# Reading side-chain changes in an antibody against HypA

The target is hydrogenase maturation factor HypA from Eubacteriales.

Target sequence: MHELSITEHLLEYCLTKAAEQNAVKIRSVRLCIGALKGIVPECIQTYLDLLAEGTIAEGMQVQAKILPLKIRCKDCGRNSEISSRQLFCPHCKGLHLQILSGKEFYIDSLEVDIDGNQSLTSDHGME

Starting antibody Fv, numbered sequentially along each chain: VH: QVQLVESGPGLVQPSQSLSITCTVSGFPLTIYSVHWVRQSPGKGLEWLGVIDGDGDTYYNAAFISRLSITKDNSKSQVFFKMNSLQPNDTAVYYCDRENPFMRALLYWGQGTLVTVSA VL: DVLMTQSPLSLPVSLGDQASISCRSSQTLLDDYGSNYLEWYLQKPGQSPKLLIYKARWRLYGVPDRFSGSGSGTDFTLKISRVEAEDLGVYYCFQSLQYPHTFGGGTKLEIK

Folding the sequences together gives this model.
Amino acid sequence: MHELSITEHLLEYCLTKAAEQNAVKIRSVRLCIGALKGIVPECIQTYLDLLAEGTIAEGMQVQAKILPLKIRCKDCGRNSEISSRQLFCPHCKGLHLQILSGKEFYIDSLEVDIDGNQSLTSDHGME
Amino acid sequence: QVQLVESGPGLVQPSQSLSITCTVSGFPLTIYSVHWVRQSPGKGLEWLGVIDGDGDTYYNAAFISRLSITKDNSKSQVFFKMNSLQPNDTAVYYCDRENPFMRALLYWGQGTLVTVSA
Amino acid sequence: DVLMTQSPLSLPVSLGDQASISCRSSQTLLDDYGSNYLEWYLQKPGQSPKLLIYKARWRLYGVPDRFSGSGSGTDFTLKISRVEAEDLGVYYCFQSLQYPHTFGGGTKLEIK
């Protein structure tokens, strides 16, 4: 499945970044996902629960922020924020769109516990 | 809490068949692969084969002519059958659950000793 | 099949020593994406093997940091920085890159 492969790569990335910071546990990840990606954050969480077993990411929570689809209409020149299910200009109904945002997929931050007696409230350690 | 428990006959006569049942809990057999491994004094740890979530199998070539692995997803049971046992098949037999990210055998049963009389 | 060769076969130590165990594979264990599918197990007397290290270098959660895995391709090493009594037993390497999966012959870590 598409989300399974994404989740495998996400997990490898998170483990690598946590190791660079000498983290002993990964608590959560904040993802920014463009509206055009069609990625279901709940599927990522489900696959992560399966894959992270036995790693320092076991029990890691996914916090997803959906970034809006913003376009410039090539037919009328106006900018709009639109739904990913309504791929037309809301002003002129034109179909020739330049995508300004909505294709993103990235990690915004990791919340980790750092070795050396740090509190479980340590956050933003991996931005 | 993931658990695997092997149940086998203990003693087998030469040339007879071995049947072991692996009863699992804490995970669905429709998703996770279950592997079989044995351990003998002469040969150490040997990987015997696997059944995946779809029910597809792969057998170690050394055993393929006499090994069959099947399962019943609804009963959470995996069945191991090996024909034509000889004294050098005496070993502890394990069933193991894979972690698909690691491809490692993360959970092991306690094992069941199978002795083939001389 | 991928042959897995461990050395030494027996490693006598005093408590507190550093220990180093080698595993070599007859073929690369590195996949197309840069991961080495090499695992290390410890089997204590009377117990099933237990996973310590996955993908050559990653400790299973809860494994003490005195254990470290290293290496790539065909040559791998497990190190124990300060051997404790609970570390005694037989260590096995295992390749999970391809079927059939194969184990090394084992290295017995024991007291001098």

All structures and effects here are computed predictions, with no experimental confirmation.

## Mutant 1

Q: Is light His101→Asn, in CDR-L3, predicted to leave binding intact?

A: Yes, and to improve it greatly. Neither histidine nor asparagine makes steady contact with the target, so the contacts do not explain the gain. This mutant replaces the starting design as the baseline.

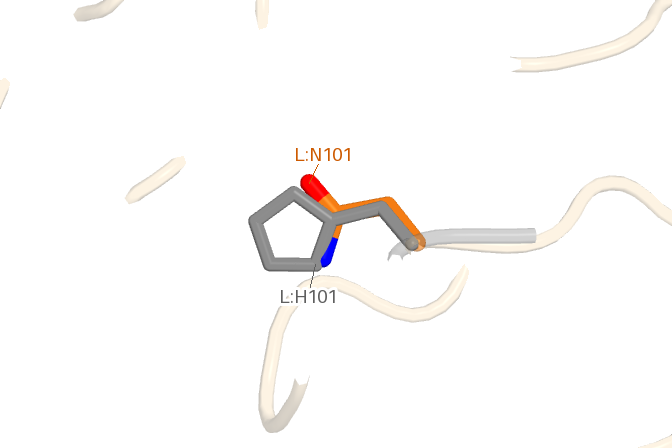
Light His101→Asn, with the old side chain gray and the new one orange; target residues, blue in the close-ups, are too distant to appear here. Only one of the repeated predictions is pictured each time, with dashes for its possible hydrogen bonds; the text follows the consensus of the predictions, so the two can differ.

## Mutant 2

Q: If the baseline acquires heavy Leu106→Phe / light Ser35→Ala, which way does predicted binding move?

A: Probably nowhere, and the baseline stays. In CDR-H3, phenylalanine keeps leucine's contact with target Glu53 and also reaches Gly54. In CDR-L1, alanine lacks the hydroxyl that hydrogen-bonds to target Glu12. The changes may both be minor, or they may cancel.

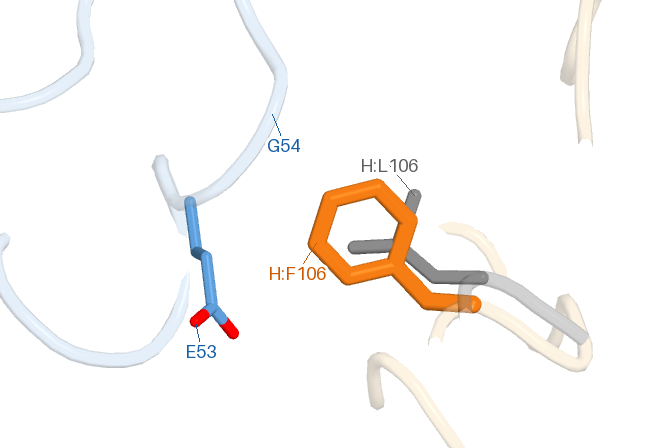
Heavy Leu106→Phe beside target Glu53 and Gly54.

## Mutant 3

Q: After light Tyr54→Trp / light Tyr61→Trp, how well is the antibody expected to bind?

A: Less well, so neither change is kept. Light Trp54, in the framework, adds target Leu15 to its Thr55 contact. Light Trp61, in CDR-L2, keeps the backbone hydrogen bond to target Gly54 and gains neighbors, but loses Ile56. Elsewhere, the salt bridge from light Lys55 to target Glu12 disappears. The bulkier rings may shift the fit, though neither can be blamed alone.

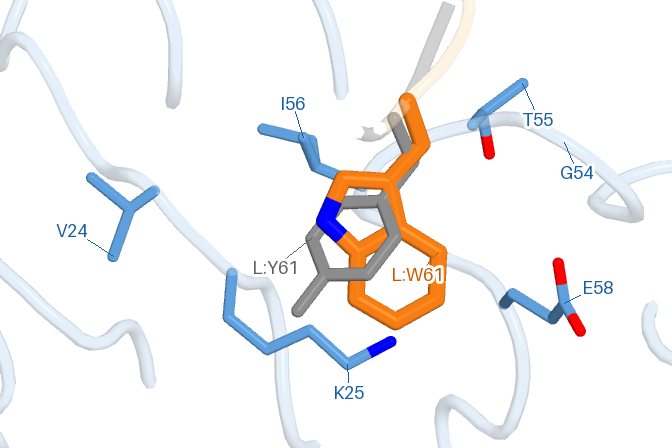
Light Tyr61→Trp among target Lys25, Gly54, Thr55, Ile56 and Glu58.

## Mutant 4

Q: Can I make light Arg57→Gln / light Leu60→Tyr without expecting to lose binding?

A: No, predicted binding drops sharply, and the baseline stands. In CDR-L2, light Arg57 only grazes target Thr16, while light Leu60 rests against target Gly54. The mutant cannot be placed reliably on the target, so its contacts are unknown. Crowding by tyrosine and the loss of a positive charge are both plausible causes.

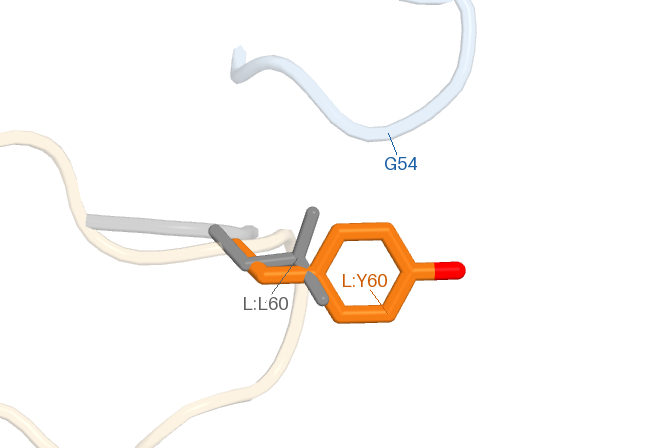
Light Leu60→Tyr next to target Gly54.

## Mutant 5

Q: Does light Ser35→Thr preserve predicted binding?

A: No, it impairs it and is discarded. Serine hydrogen-bonds to target Glu12, whereas threonine only brushes it despite also having a hydroxyl. Mutant 2 loses the same bond at no net cost, so threonine's branched shape may be part of the problem.

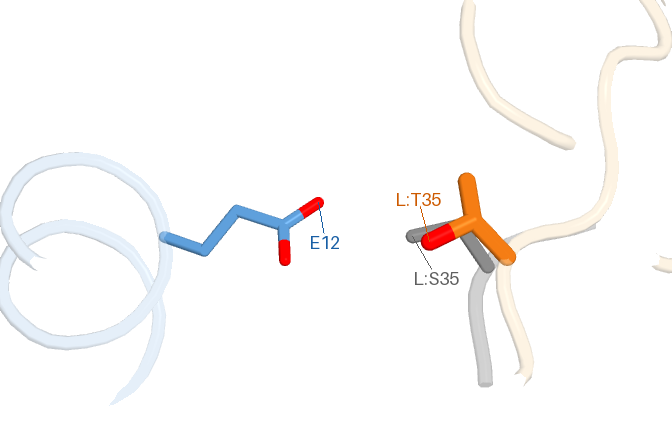
Light Ser35→Thr near target Glu12.

## Mutant 6

Q: Suppose the baseline takes on heavy Phe101→Ile: where does predicted binding go?

A: Steeply downward, so phenylalanine stays. Its ring, in CDR-H3, lies against target Leu11, Glu12, Leu15, Leu51 and Thr55, a largely hydrophobic patch spanning two helices. With isoleucine, no dependable binding pose emerges. A shorter, branched side chain probably cannot cover the same surface.

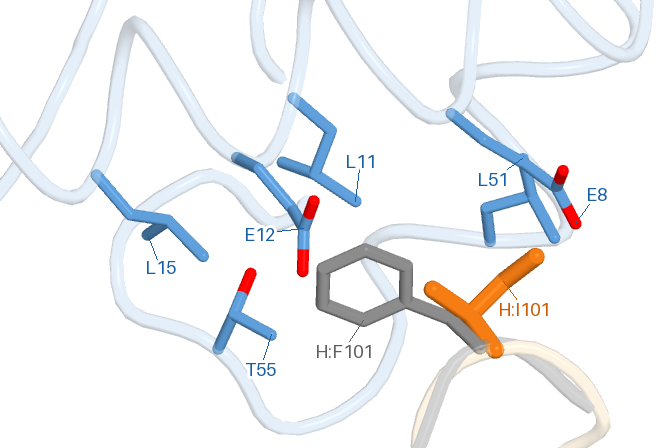
Heavy Phe101→Ile, laid onto the baseline pose, with target Leu11, Glu12, Leu15 and Leu51.

## Mutant 7

Q: How well should the antibody bind after heavy Asn99→Gln?

A: Better than before, by prediction, making this the new baseline. Asparagine at this CDR-H3 position hydrogen-bonds to the backbone of target Glu53. Glutamine keeps that bond and adds one to the backbone of target Leu51, while light Tyr61 picks up target Thr55. The extra methylene probably lets the amide reach both partners where the helix gives way to a loop.

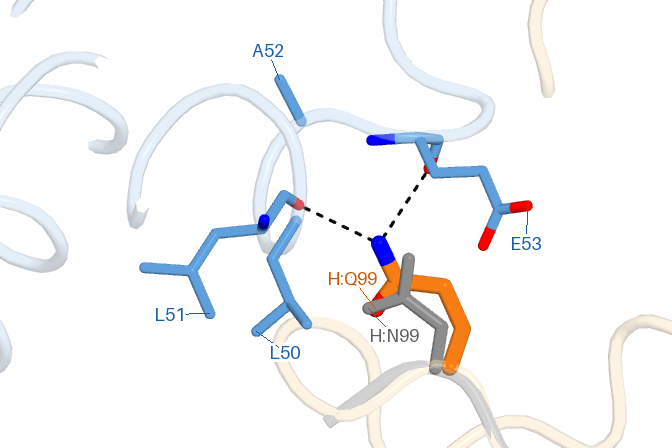
Heavy Asn99→Gln beside target Leu50, Leu51, Ala52 and Glu53.

## Mutant 8

Q: Can I order heavy Gln99→Glu / light Leu60→Phe and expect binding to hold?

A: No, a large loss is predicted, and the baseline is unchanged. The modelled complex is too uncertain to show contacts. Glutamate cannot donate hydrogen bonds as glutamine does, and it would put negative charge near target Glu53. Phenylalanine might crowd target Gly54, as tyrosine might in mutant 4. The two effects cannot be separated.

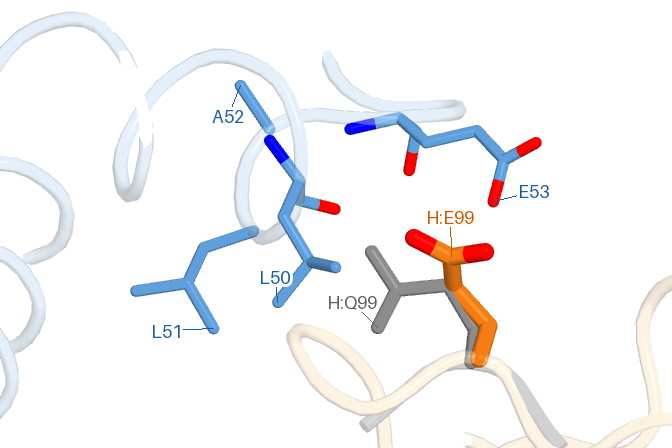
Heavy Gln99→Glu, laid onto the baseline pose, with target Leu51 and Glu53.

## Mutant 9

Q: Does predicted binding survive heavy Gln99→Val intact?

A: No, it suffers badly, so glutamine stays. Valine touches target Glu53 but makes neither backbone hydrogen bond. Heavy Leu106 also loses target Glu53, and light Tyr61 loses target Thr55. This single change suggests that the amide helps anchor the surrounding interface.

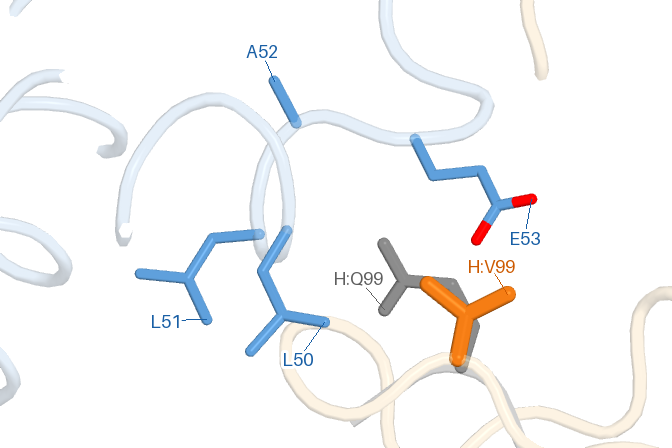
Heavy Gln99→Val beside target Leu51 and Glu53.

## Mutant 10

Q: If the baseline gains heavy Asp54→Glu / light Trp58→Phe, which way is binding expected to move?

A: Upward, and both changes enter the baseline. Heavy position 54, in CDR-H2, has no steady target contact before or after. In CDR-L2, the tryptophan touches target Ala19, whereas phenylalanine lies against Leu15 and Thr16. Light Arg57 gains a hydrogen bond to target Thr16, although light Tyr61 loses target Thr55. The smaller ring may sit better against the helix, but neither change is tested alone.

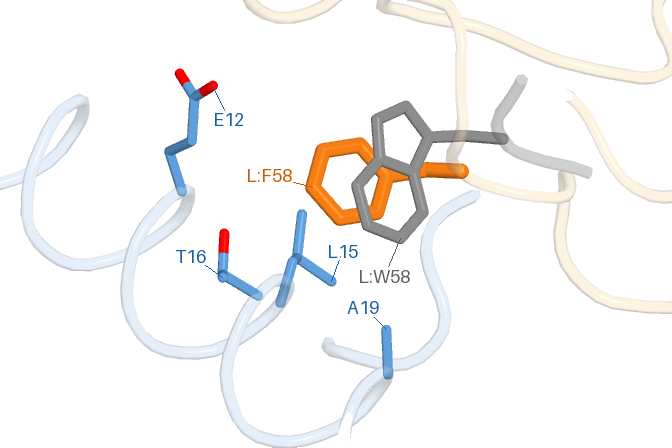
Light Trp58→Phe along target Glu12, Leu15, Thr16 and Ala19.

## Mutant 11

Q: After heavy Met102→Asp, how does predicted binding compare?

A: It is much weaker, and the change is dropped. Methionine, in CDR-H3, rests on target Gly54, while the aspartate mutant yields no trustworthy pose. A short, charged side chain probably forfeits that packing and may be repelled by nearby target Glu53.

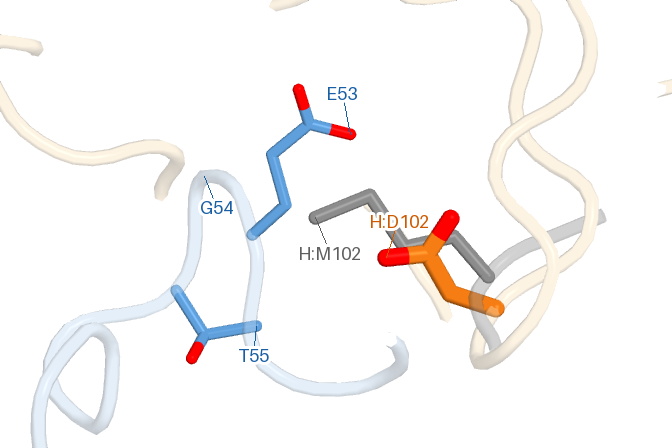
Heavy Met102→Asp, laid onto the baseline pose, with target Glu53, Gly54 and Thr55.

## Mutant 12

Q: Can I introduce heavy Met102→Phe / light Tyr33→Phe without a predicted loss?

A: No, binding likely drops, so the baseline remains. Heavy Phe102 loses methionine's contact with target Gly54 and only skims Glu53 and Thr55. Light position 33, in CDR-L1, touches target His9 with either ring. Methionine's flexibility may suit the target loop better, though the missing tyrosine hydroxyl could also matter.

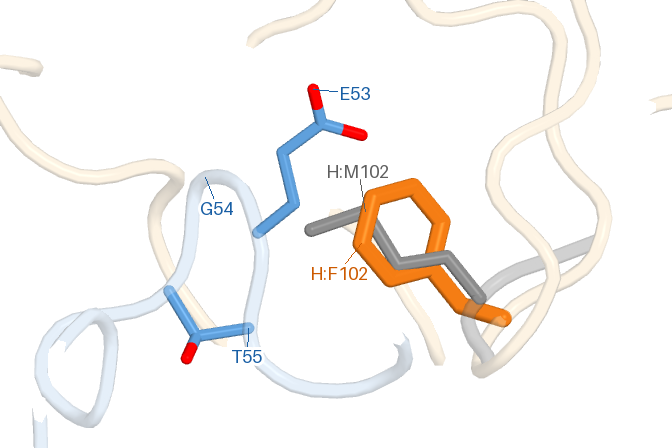
Heavy Met102→Phe near target Glu53, Gly54 and Thr55.

## Mutant 13

Q: Is light Tyr54→Phe expected to leave binding intact?

A: Yes, essentially untouched, and the baseline keeps tyrosine. Both rings contact target Leu15 and Thr55, which suggests that the hydroxyl contributes little.

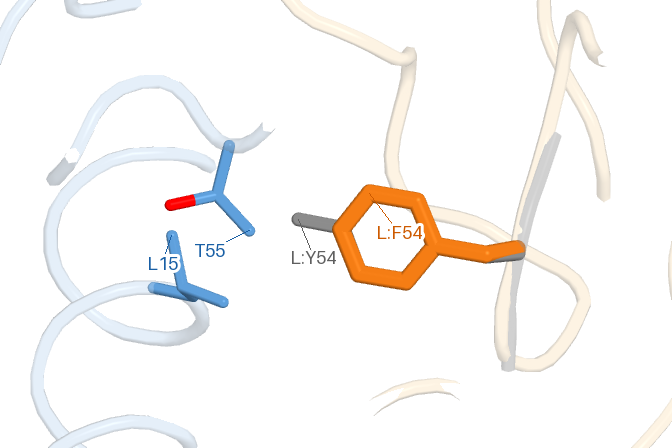
Light Tyr54→Phe against target Leu15 and Thr55.

## Mutant 14

Q: Were the baseline to acquire heavy Leu106→Ile, where would predicted binding go?

A: It would stay about flat, so leucine remains. Leucine packs against target Glu53, while isoleucine makes only glancing contact with Glu53 and Gly54. Together with mutant 2, this suggests that the position tolerates several hydrophobic shapes.

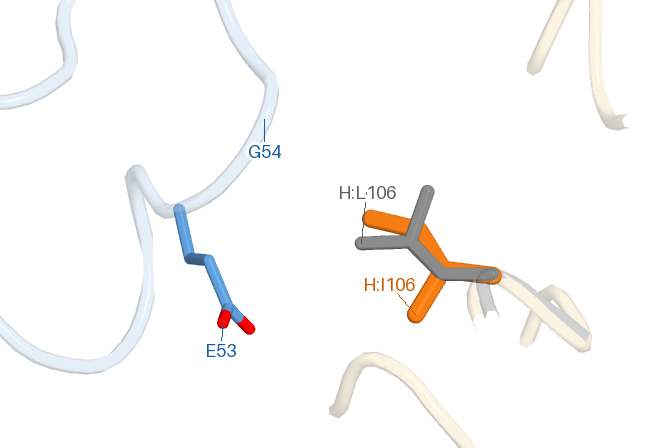
Heavy Leu106→Ile beside target Glu53 and Gly54.

## Mutant 15

Q: With heavy Phe101→Met / light Ser35→Ala, how well is the antibody predicted to bind?

A: Less well than before, and neither change is kept. Methionine retains target Leu11 and Leu51 but loses Glu12 and Leu15, while alanine gives up the hydrogen bond to target Glu12. Light Lys55 loses its salt bridge to target Glu12, and light Arg57 its bond to target Thr16. Given mutants 2 and 6, the missing ring is the likelier cause, although this pair does not isolate it.

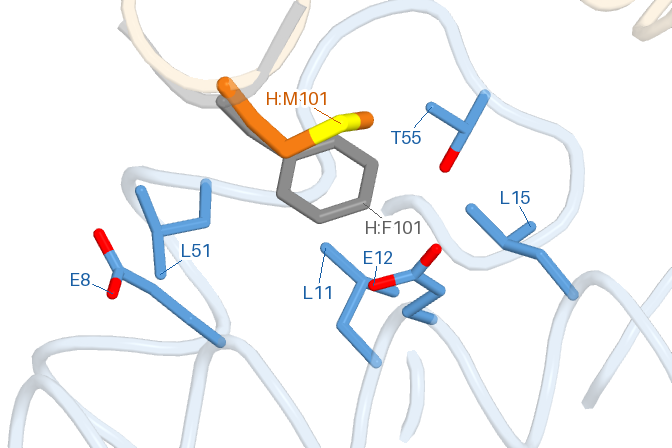
Heavy Phe101→Met among target Leu11, Glu12, Leu15 and Leu51.

## The final design

The best design is mutant 10, carrying light His101→Asn / heavy Asn99→Gln / heavy Asp54→Glu / light Trp58→Phe. It is predicted to bind far better than the starting antibody, with a confidently modelled interface.

Final sequence: VH: QVQLVESGPGLVQPSQSLSITCTVSGFPLTIYSVHWVRQSPGKGLEWLGVIDGEGDTYYNAAFISRLSITKDNSKSQVFFKMNSLQPNDTAVYYCDREQPFMRALLYWGQGTLVTVSA VL: DVLMTQSPLSLPVSLGDQASISCRSSQTLLDDYGSNYLEWYLQKPGQSPKLLIYKARFRLYGVPDRFSGSGSGTDFTLKISRVEAEDLGVYYCFQSLQYPNTFGGGTKLEIK

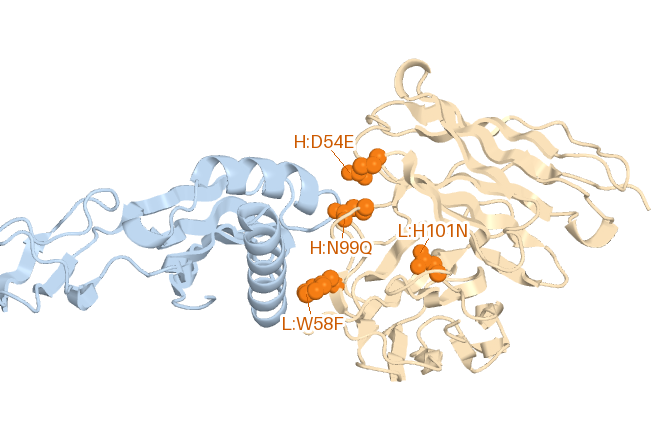
The final complex, with the target pale blue, the antibody pale orange and side chains that differ from the start as orange spheres.

## What HypA wants from a binder

On the target's helices, the predictions favor phenylalanine at heavy 101, covering target Leu11, Leu15 and Leu51. Moderately sized aromatic rings at light 54 and 58 also meet target Leu15. Light Lys55 and light Ser35 supply a positive charge and a small hydroxyl for target Glu12, and light Arg57 hydrogen-bonds to target Thr16.

Around the target's Glu53–Ile56 loop, they favor glutamine at heavy 99 for its backbone hydrogen bonds, and flexible, uncharged methionine at heavy 102. Heavy Arg97 and heavy Tyr107 engage target Glu53 but are never varied. Light Leu60 and light Tyr61 hold target Gly54, while heavy 106 appears tolerant. Asparagine at light 101 is strongly favored for reasons the contacts do not reveal.

The predictions disfavor replacing the ring at heavy 101, removing the amide at heavy 99, adding negative charge near target Glu53 and putting threonine at light 35. Larger rings at light 54, 60 and 61 or heavy 102 also call for caution, although each is tested only alongside another change.